# Fitting a minibinder to a META domain-containing protein

An exposed protein strand poses a chemical problem: a partner must replace the water around its backbone while also accommodating the nonpolar and charged side chains nearby. Here the strand belongs to a META domain-containing protein from Treponema phagedenis, and the partner is an 85-residue minibinder. All structures and binding outcomes below are computed, not measured.

Target sequence: MKKYQCIMFSMVLIPLVLGSCRSTGQYTDSKVKKISSFETDFTQNIWLLAGYRSEQGFIPLEPEHGSFGKIKFESDGKFSATSGVNLGNGSWKKGKKVSENLYALSLGTIGVTRMAAENEISAKFDSDFFTLLGKTAYIQFEADGFKLLDEKQEQLLYFIFSQNNAIW

Starting binder: EEFNVDNPKSIKVFLAPSKFKNGIPAYEAIFMIKDENGKRVAVEILFSEKDLPKFKEILKVKNKKEREKLAKKTLKLFLERSKKQ

Folding the sequences together gives this model.
């Protein structure tokens, strides 16, 4: 498959090159299985929130929440996360292996911006997201991503793999 | 790891503000897809304000099955456009 350079550009309206042709330092080889681990994809991807703990139990993220969740772990021990409203930054450290695909994970203090949400639903989600993130004590890797777990190993957040198709 | 939009079991769409690499304001559509085996993946499409109505149209559809149908069609259209470049 061909790594492609976008295109002559007369500017803004020209679509950008899609790196998913296997060659832009990420997913040029579409045969790579999406198995998360510290050693393979953990610091190579942006992870998208698929579910979170609520008062009604663990629930999937739904469009009517008006927001989304992302997290990026860097190889230098930093991470950033967003609720769609605020941006949070902190440090991370791999801990002891507890069992297959389950590790202790330490997150440092999370510095969060103080942007106002557009509505009460997004404001609550923003608050809940960073509160849950701050309770992280373990990570459990899954076939499609990972779960962050609290000190009792109960599920806080579930993140899944993102295919970054930066188009337009 | 291949991604196949042709027959997802379910699909959700999220919209978010974003930026192009050069800092110009943009939007992001996040398509969260579940396949027949229960495996999940997200596909992100970065776009300018001119395309925002197309993605907002999806979120206005109340019926879940019709919304998913429109989401699948929209995702396929944009992915096909990027392949032609």
């Amino acid at each position: 498959m061909k790594k492609y350079q976008c295109i002559m550009f007369s500017m803004v309206l020209i679509p950008l090159v899609l790196g998913s042709c296997r060659s832009t330092g990420q997913y040029t080889d579409s045969k790579v299985k999406k198995i998360s681990s510290f050693e393979t994809d953990f610091t190579q991807n942006i992870w998208l929130l698929a579910g979170y703990r609520s008062e009604q139990g663990f629930i999937p993220l739904e469009p009517e929440h008006g927001s989304f969740g992302k997290i990026k772990f860097e190889s230098d021990g930093k991470f950033s996360a967003t609720s769609g409203v605020n941006l949070g930054n902190g440090s991370w450290k791999k801990g002891k292996k507890v069992s297959e695909n389950l590790y202790a994970l330490s997150l440092g203090t999370i510095g969060v911006t103080r942007m106002a949400a557009e509505n009460e639903i997004s404001a609550k989600f923003d608050s809940d997201f960073f509160t849950l993130l701050g309770k992280t004590a373990y990570i459990q890797f899954e076939a499609d991503g990972f779960k962050l777990l609290d000190e009792k190993q109960e599920q806080l957040l579930y993140f899944i793999f993102s295919q970054n198709n930066a188009i337009w | 790891e291949e991604f196949n939009v042709d027959n997802p079991k379910s699909i959700k769409v999220f919209l978010a503000p974003s930026k192009f690499k050069n800092g110009i304001p943009a939007y992001e559509a996040i398509f969260m897809i579940k396949d027949e085996n229960g495996k999940r993946v997200a596909v992100e499409i970065l776009f300018s304000e001119k395309d925002l109505p197309k993605f907002k149209e999806i979120l206005k559809v109340k019926n879940k099955k019709e919304r998913e149908k429109l989401a699948k069609k929209t995702l396929k259209l944009f992915l096909e456009r990027s392949k032609k470049q």

In the starting model, the binder's third strand pairs with the target backbone from F161 to N165, while its first and second strands reach target L48, E62, F68 and K70. Every mutation is in the binder, and each variant is compared with the baseline, the best design so far.

## 1. Positions 3 and 42

Do F to Y at position 3 and A to V at position 42 render the binder less effective?

Result: Yes, it is predicted to be less effective, and no reliable pose emerges. In the baseline, F3 rests against target Q163, while A42 touches target L48 and pairs its backbone with target F161 and Q163. A branched valine may crowd this pairing, though the added hydroxyl at position 3 could also matter.

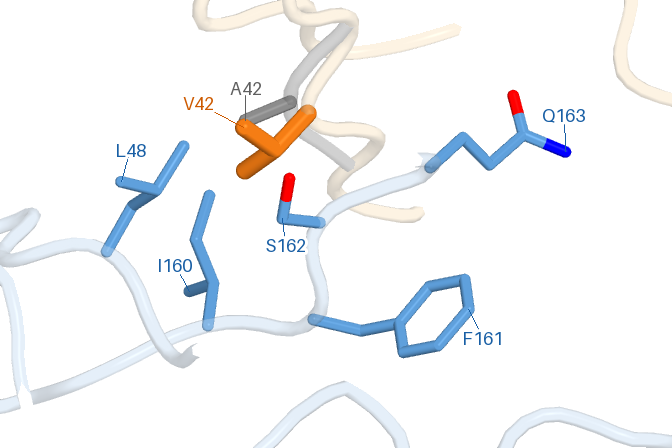
A to V at position 42, laid onto the earlier pose near target L48, F161 and Q163, with the old side chain gray, the new one orange and target residues blue. Only one of the repeated predictions is pictured each time, with dashes for its possible hydrogen bonds; only those that persist from model to model count as bonds in the text.

## 2. Positions 12, 32 and 47

Do K to W at position 12, M to V at position 32 and F to W at position 47 favour or disfavour binding?

Result: They strongly disfavour predicted binding, leaving the pose uncertain. Binder K12 forms a salt bridge with target E62, which tryptophan cannot do. Valine has less reach than M32, which meets target A50 and I160, and tryptophan needs more room than F47 beside target W168. Any of these could contribute.

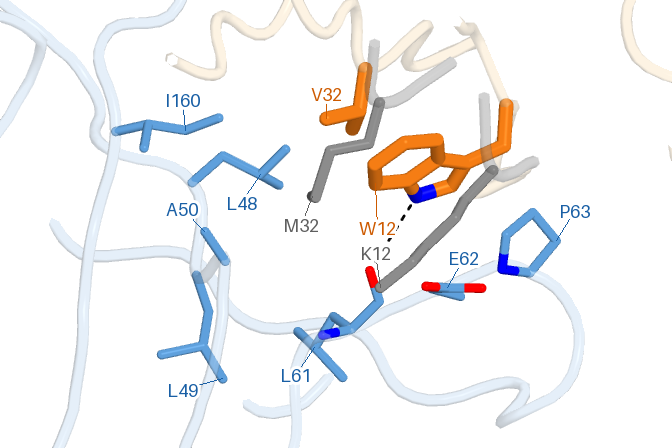
K to W at position 12 and M to V at position 32, with target A50, L61, E62, P63 and I160.

## 3. Positions 1 and 44

What consequence do E to S at position 1 and E to H at position 44 have for binding?

Result: Predicted binding becomes weaker, with no dependable pose. Binder E1 bonds to target S30 through its backbone, which serine retains. E44 uses its side chain for a salt bridge with target K70 and a hydrogen bond to target S162. A rigid histidine ring may fit there poorly, but its effect is not isolated.

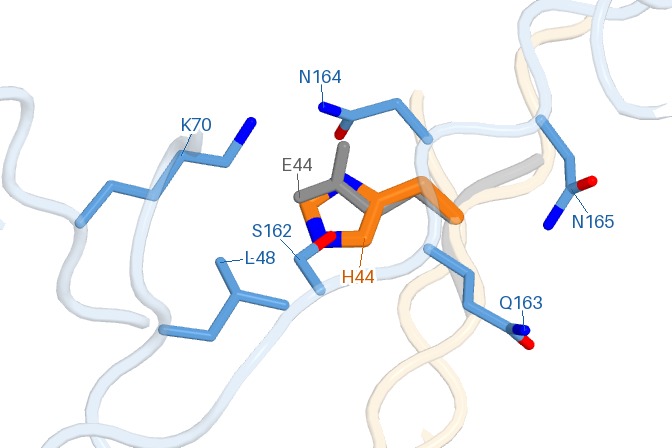
E to H at position 44, laid onto the earlier pose beside target L48, K70 and S162.

## 4. Positions 1 and 44

Are E to F at position 1 and E to Q at position 44 a gain-of-affinity pair?

Result: No, predicted affinity is about unchanged. As the pose shifts, binder F1 leaves target S30 for F161. Binder Q44 gives up the salt bridge and backbone pairing but hydrogen-bonds to target K70, S162 and N164. A flexible polar side chain may suffice here, unless F1 is masking a loss.

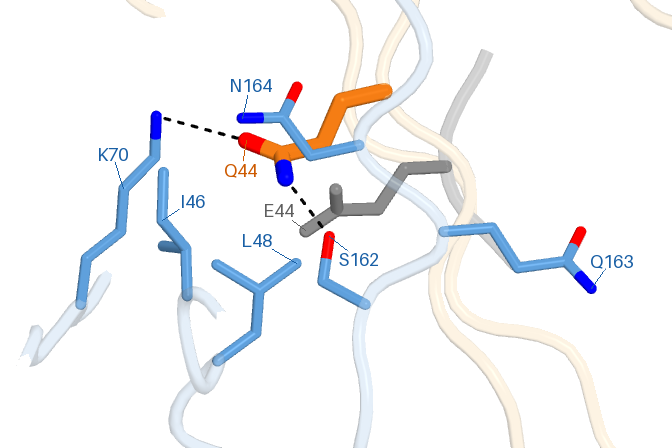
E to Q at position 44, with target L48, K70, S162 and N164.

## 5. Positions 39 and 40

Would one anticipate weaker binding with K to R at position 39 and R to M at position 40?

Result: No, much better binding is predicted, and this variant becomes the baseline. Binder R39 grazes target D144, as lysine did, and also A143. M40 keeps the backbone hydrogen bond to target D144 and the contact with I160, but leaves Y158. Uncharged methionine plausibly suits nonpolar I160 better than arginine, although the mutations are not separated. The shifted pose also pairs binder L46 with the backbone of target N165 and brings binder F78 against target I167.

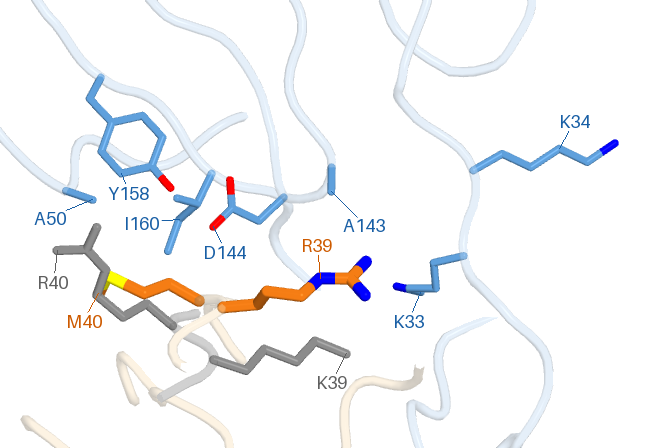
R to M at position 40 and K to R at position 39, with target A143, D144, Y158 and I160.

## 6. Positions 4, 30 and 82

Do N to D at position 4, I to A at position 30 and S to A at position 82 make the binder less effective?

Result: No, it is predicted to be more effective, and all three are carried forward. Binder A30 keeps target F68 but releases L48, A82 only brushes target N165 to I167, and position 4 has no lasting contact either way. The pose adjusts, with new hydrogen bonds from binder E44 to target N165 and binder Q85 to target A166, though binder F78 leaves target I167. A smaller residue 30 may let the surfaces settle together, but credit cannot be assigned.

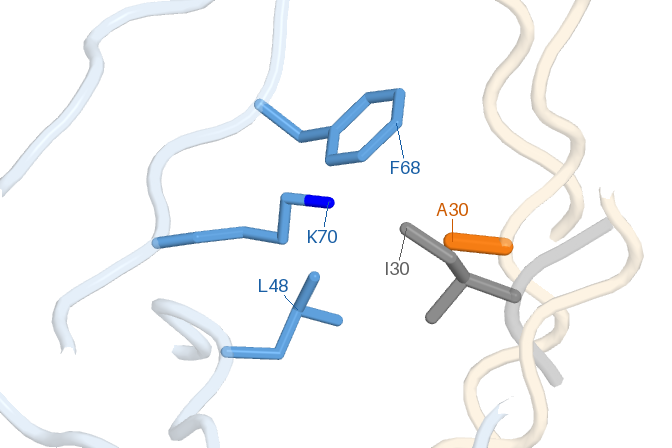
I to A at position 30, with target L48, F68 and K70.

## 7. Positions 20 and 39

Do F to Q at position 20 and R to D at position 39 favour or disfavour binding?

Result: They strongly disfavour binding in the prediction, and the binder sits differently. Q20 loses phenylalanine's contact with target W168. Reversing the charge at position 39 exchanges a salt bridge with target D144 for one with target K34. That new pairing does not rescue the variant, and either mutation could be responsible.

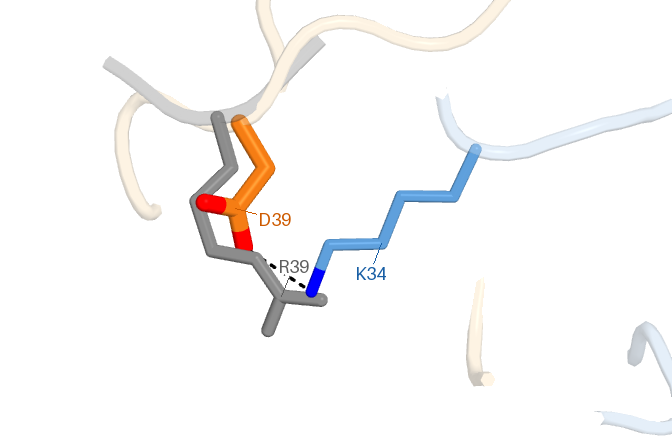
R to D at position 39 beside target K34, with the old binder laid onto the new pose.

## 8. Positions 15 and 48

What consequence do L to V at position 15 and S to I at position 48 have for binding?

Result: Binding is predicted to weaken. Position 15 just skims target F68 before and after, and position 48 trades a faint contact with target I167 for one with W168. These contacts explain little. The cost may lie in the shifted pose, where binder L46 loses target A166 and binder Q85 loses target A166 and I167.

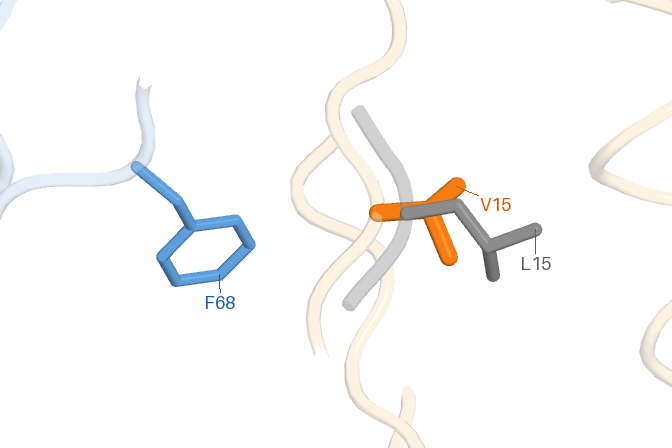
L to V at position 15, with target F68.

## 9. Position 20

Is F to W at position 20 a gain-of-affinity mutation?

Result: No, computed affinity stays about the same. The larger ring extends from target W168 to A166 and I167. The pose shifts, adding contacts elsewhere but separating binder I45 from target N165. Wider coverage alone brings no clear benefit on this baseline.

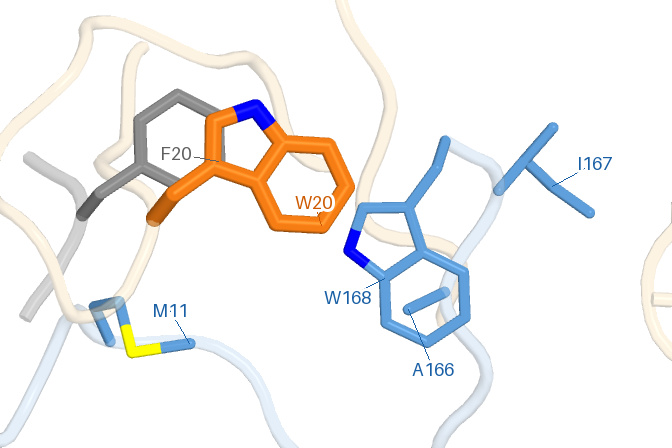
F to W at position 20, with target A166, I167 and W168.

## 10. Position 16

Would one anticipate the variant with A to Q at position 16 to bind less well than the baseline?

Result: No, better binding is expected, and the mutation is kept. Alanine only lies against target F68, whereas glutamine keeps that contact and hydrogen-bonds to the F68 backbone. Satisfying this loop's polar backbone probably explains the gain, even though the pose moves and binder I45 loses target N165.

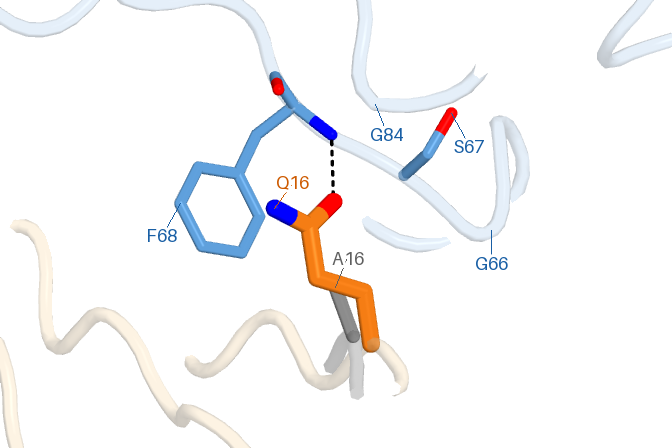
A to Q at position 16, with target G66, S67 and F68.

## 11. Positions 16, 28 and 44

Do Q to I at position 16, E to R at position 28 and E to R at position 44 render the binder less effective?

Result: Yes, it is predicted to be far less effective, with no trustworthy pose. Binder E28 and E44 both form salt bridges with target K70, so arginines would replace attraction with repulsion. Isoleucine also cannot supply Q16's hydrogen bond to target F68. The share of each is unknown.

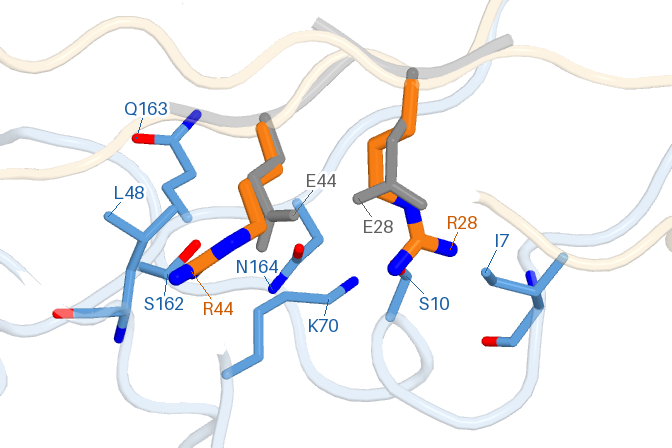
E to R at positions 44 and 28, laid onto the earlier pose near target L48, K70 and S162.

## 12. Positions 4 and 19

Do D to K at position 4 and K to Y at position 19 favour or disfavour binding?

Result: They do neither, according to the prediction. Neither original residue holds a persistent contact. Binder K4 now reaches target Y27 and binder F20 meets target I167, while Y19 stays unengaged. Both positions appear peripheral.

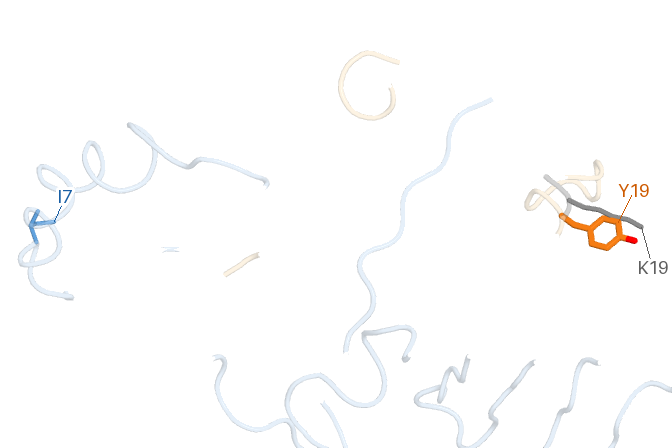
K to Y at position 19, with target I7.

## 13. Positions 14 and 20

What consequence do F to L at position 14 and F to W at position 20 have for binding?

Result: Predicted binding becomes stronger, and both mutations join the baseline. Binder L14 retains phenylalanine's contacts with target L61, E62, P63 and F68. W20 covers target A166 to W168, where F20 only grazed target I7 and I167. The pose shifts, bringing binder M32 against target L48. Tryptophan alone was neutral on an earlier baseline, so the gain may depend on the smaller leucine or on the combination.

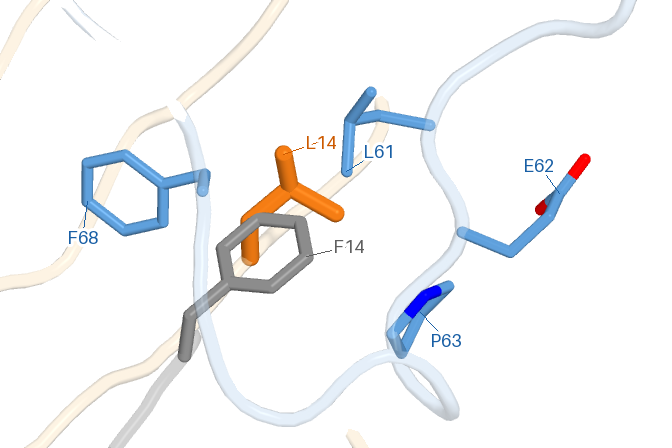
F to L at position 14, with target L61, E62, P63 and F68.

## 14. Positions 41 and 48

Are V to I at position 41 and S to P at position 48 gain-of-affinity mutations?

Result: No, modelled affinity is essentially unchanged. Binder I41 keeps target V32 but loses F161, while P48 settles against target W168. Binder W20 loses target I167, so small gains and losses may cancel.

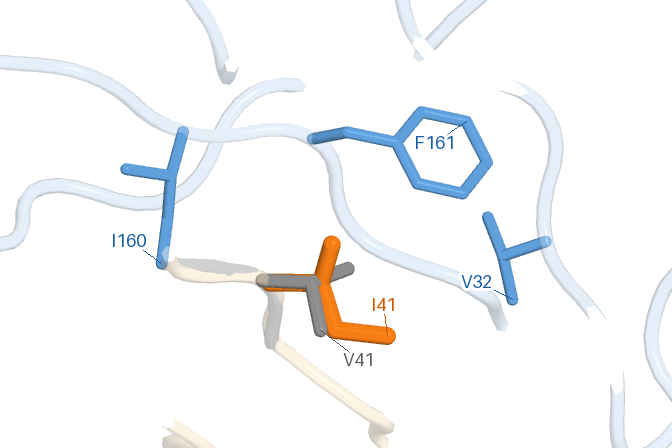
V to I at position 41, with target V32, I160 and F161.

## 15. Position 48

Would one anticipate weaker binding with S to A at position 48?

Result: No, comparable binding is predicted. Both residues lie at the fringe of target I167, suggesting that the serine hydroxyl contributes little. A few contacts lapse elsewhere, including binder F3 with target V32, at no evident cost.

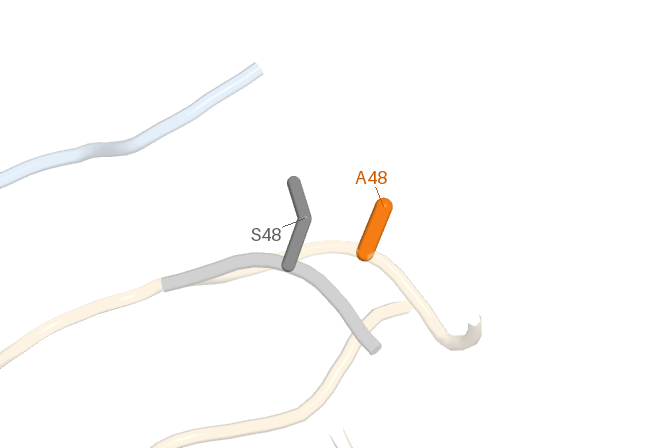
S to A at position 48, with no target residue close enough to be drawn.

## 16. Positions 35 and 41

Do D to G at position 35 and V to I at position 41 make the binder less effective?

Result: No, it is predicted to be about equally effective. Position 35 stays clear of the target. Binder I41 here keeps target F161 and loses V32, so the extra carbon again adds no reach.

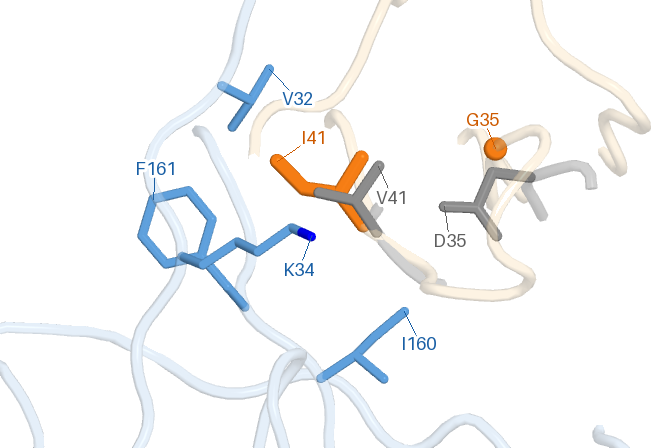
V to I at position 41 and D to G at position 35, with target V32, K34 and F161.

## The best design

Variant 13 is the best overall, with a confidently modelled interface and far better predicted binding than the start. It carries D4, L14, Q16, W20, A30, R39, M40 and A82.

Final binder: EEFDVDNPKSIKVLLQPSKWKNGIPAYEAAFMIKDENGRMVAVEILFSEKDLPKFKEILKVKNKKEREKLAKKTLKLFLERAKKQ

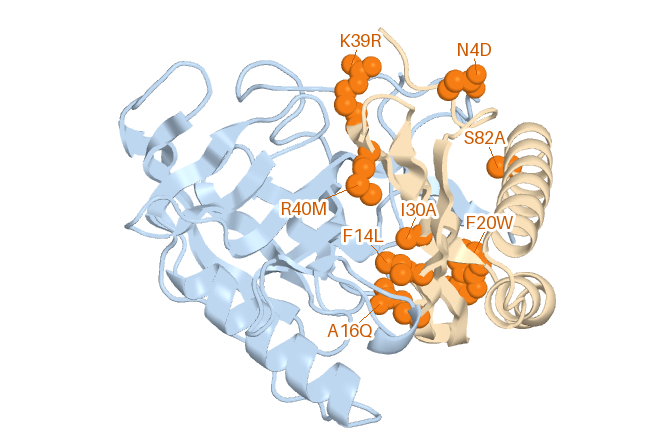
The whole final complex, with the target pale blue, the binder pale orange and side chains that differ from the start as orange spheres.

## What this target wants

The predictions favour a binder strand whose positions 42, 44 and 46 pair with the target backbone from F161 to I167, with a small alanine at 42. They favour glutamates at 28 and 44 facing target K70, though glutamine at 44 appears tolerable, and lysine at 12 facing target E62. Glutamine at 16, bonding to the backbone of target F68, is the only gain traced to a single mutation.

The favoured nonpolar residues vary in size: leucine at 14 and alanine at 30 against target F68, methionines at 32 and 40 around target L48, A50 and I160, and tryptophan at 20 over target A166 to W168. Arginine is favoured at 39, near target D144. Binder positions 4, 19, 35 and 41 tolerate the changes tried.

The predictions argue against arginines facing target K70, histidine at 44, valine at 42, tryptophan at 12, an acid at 39 and loss of the aromatic ring at 20. Each warning comes from a variant with several mutations, so it remains an inference.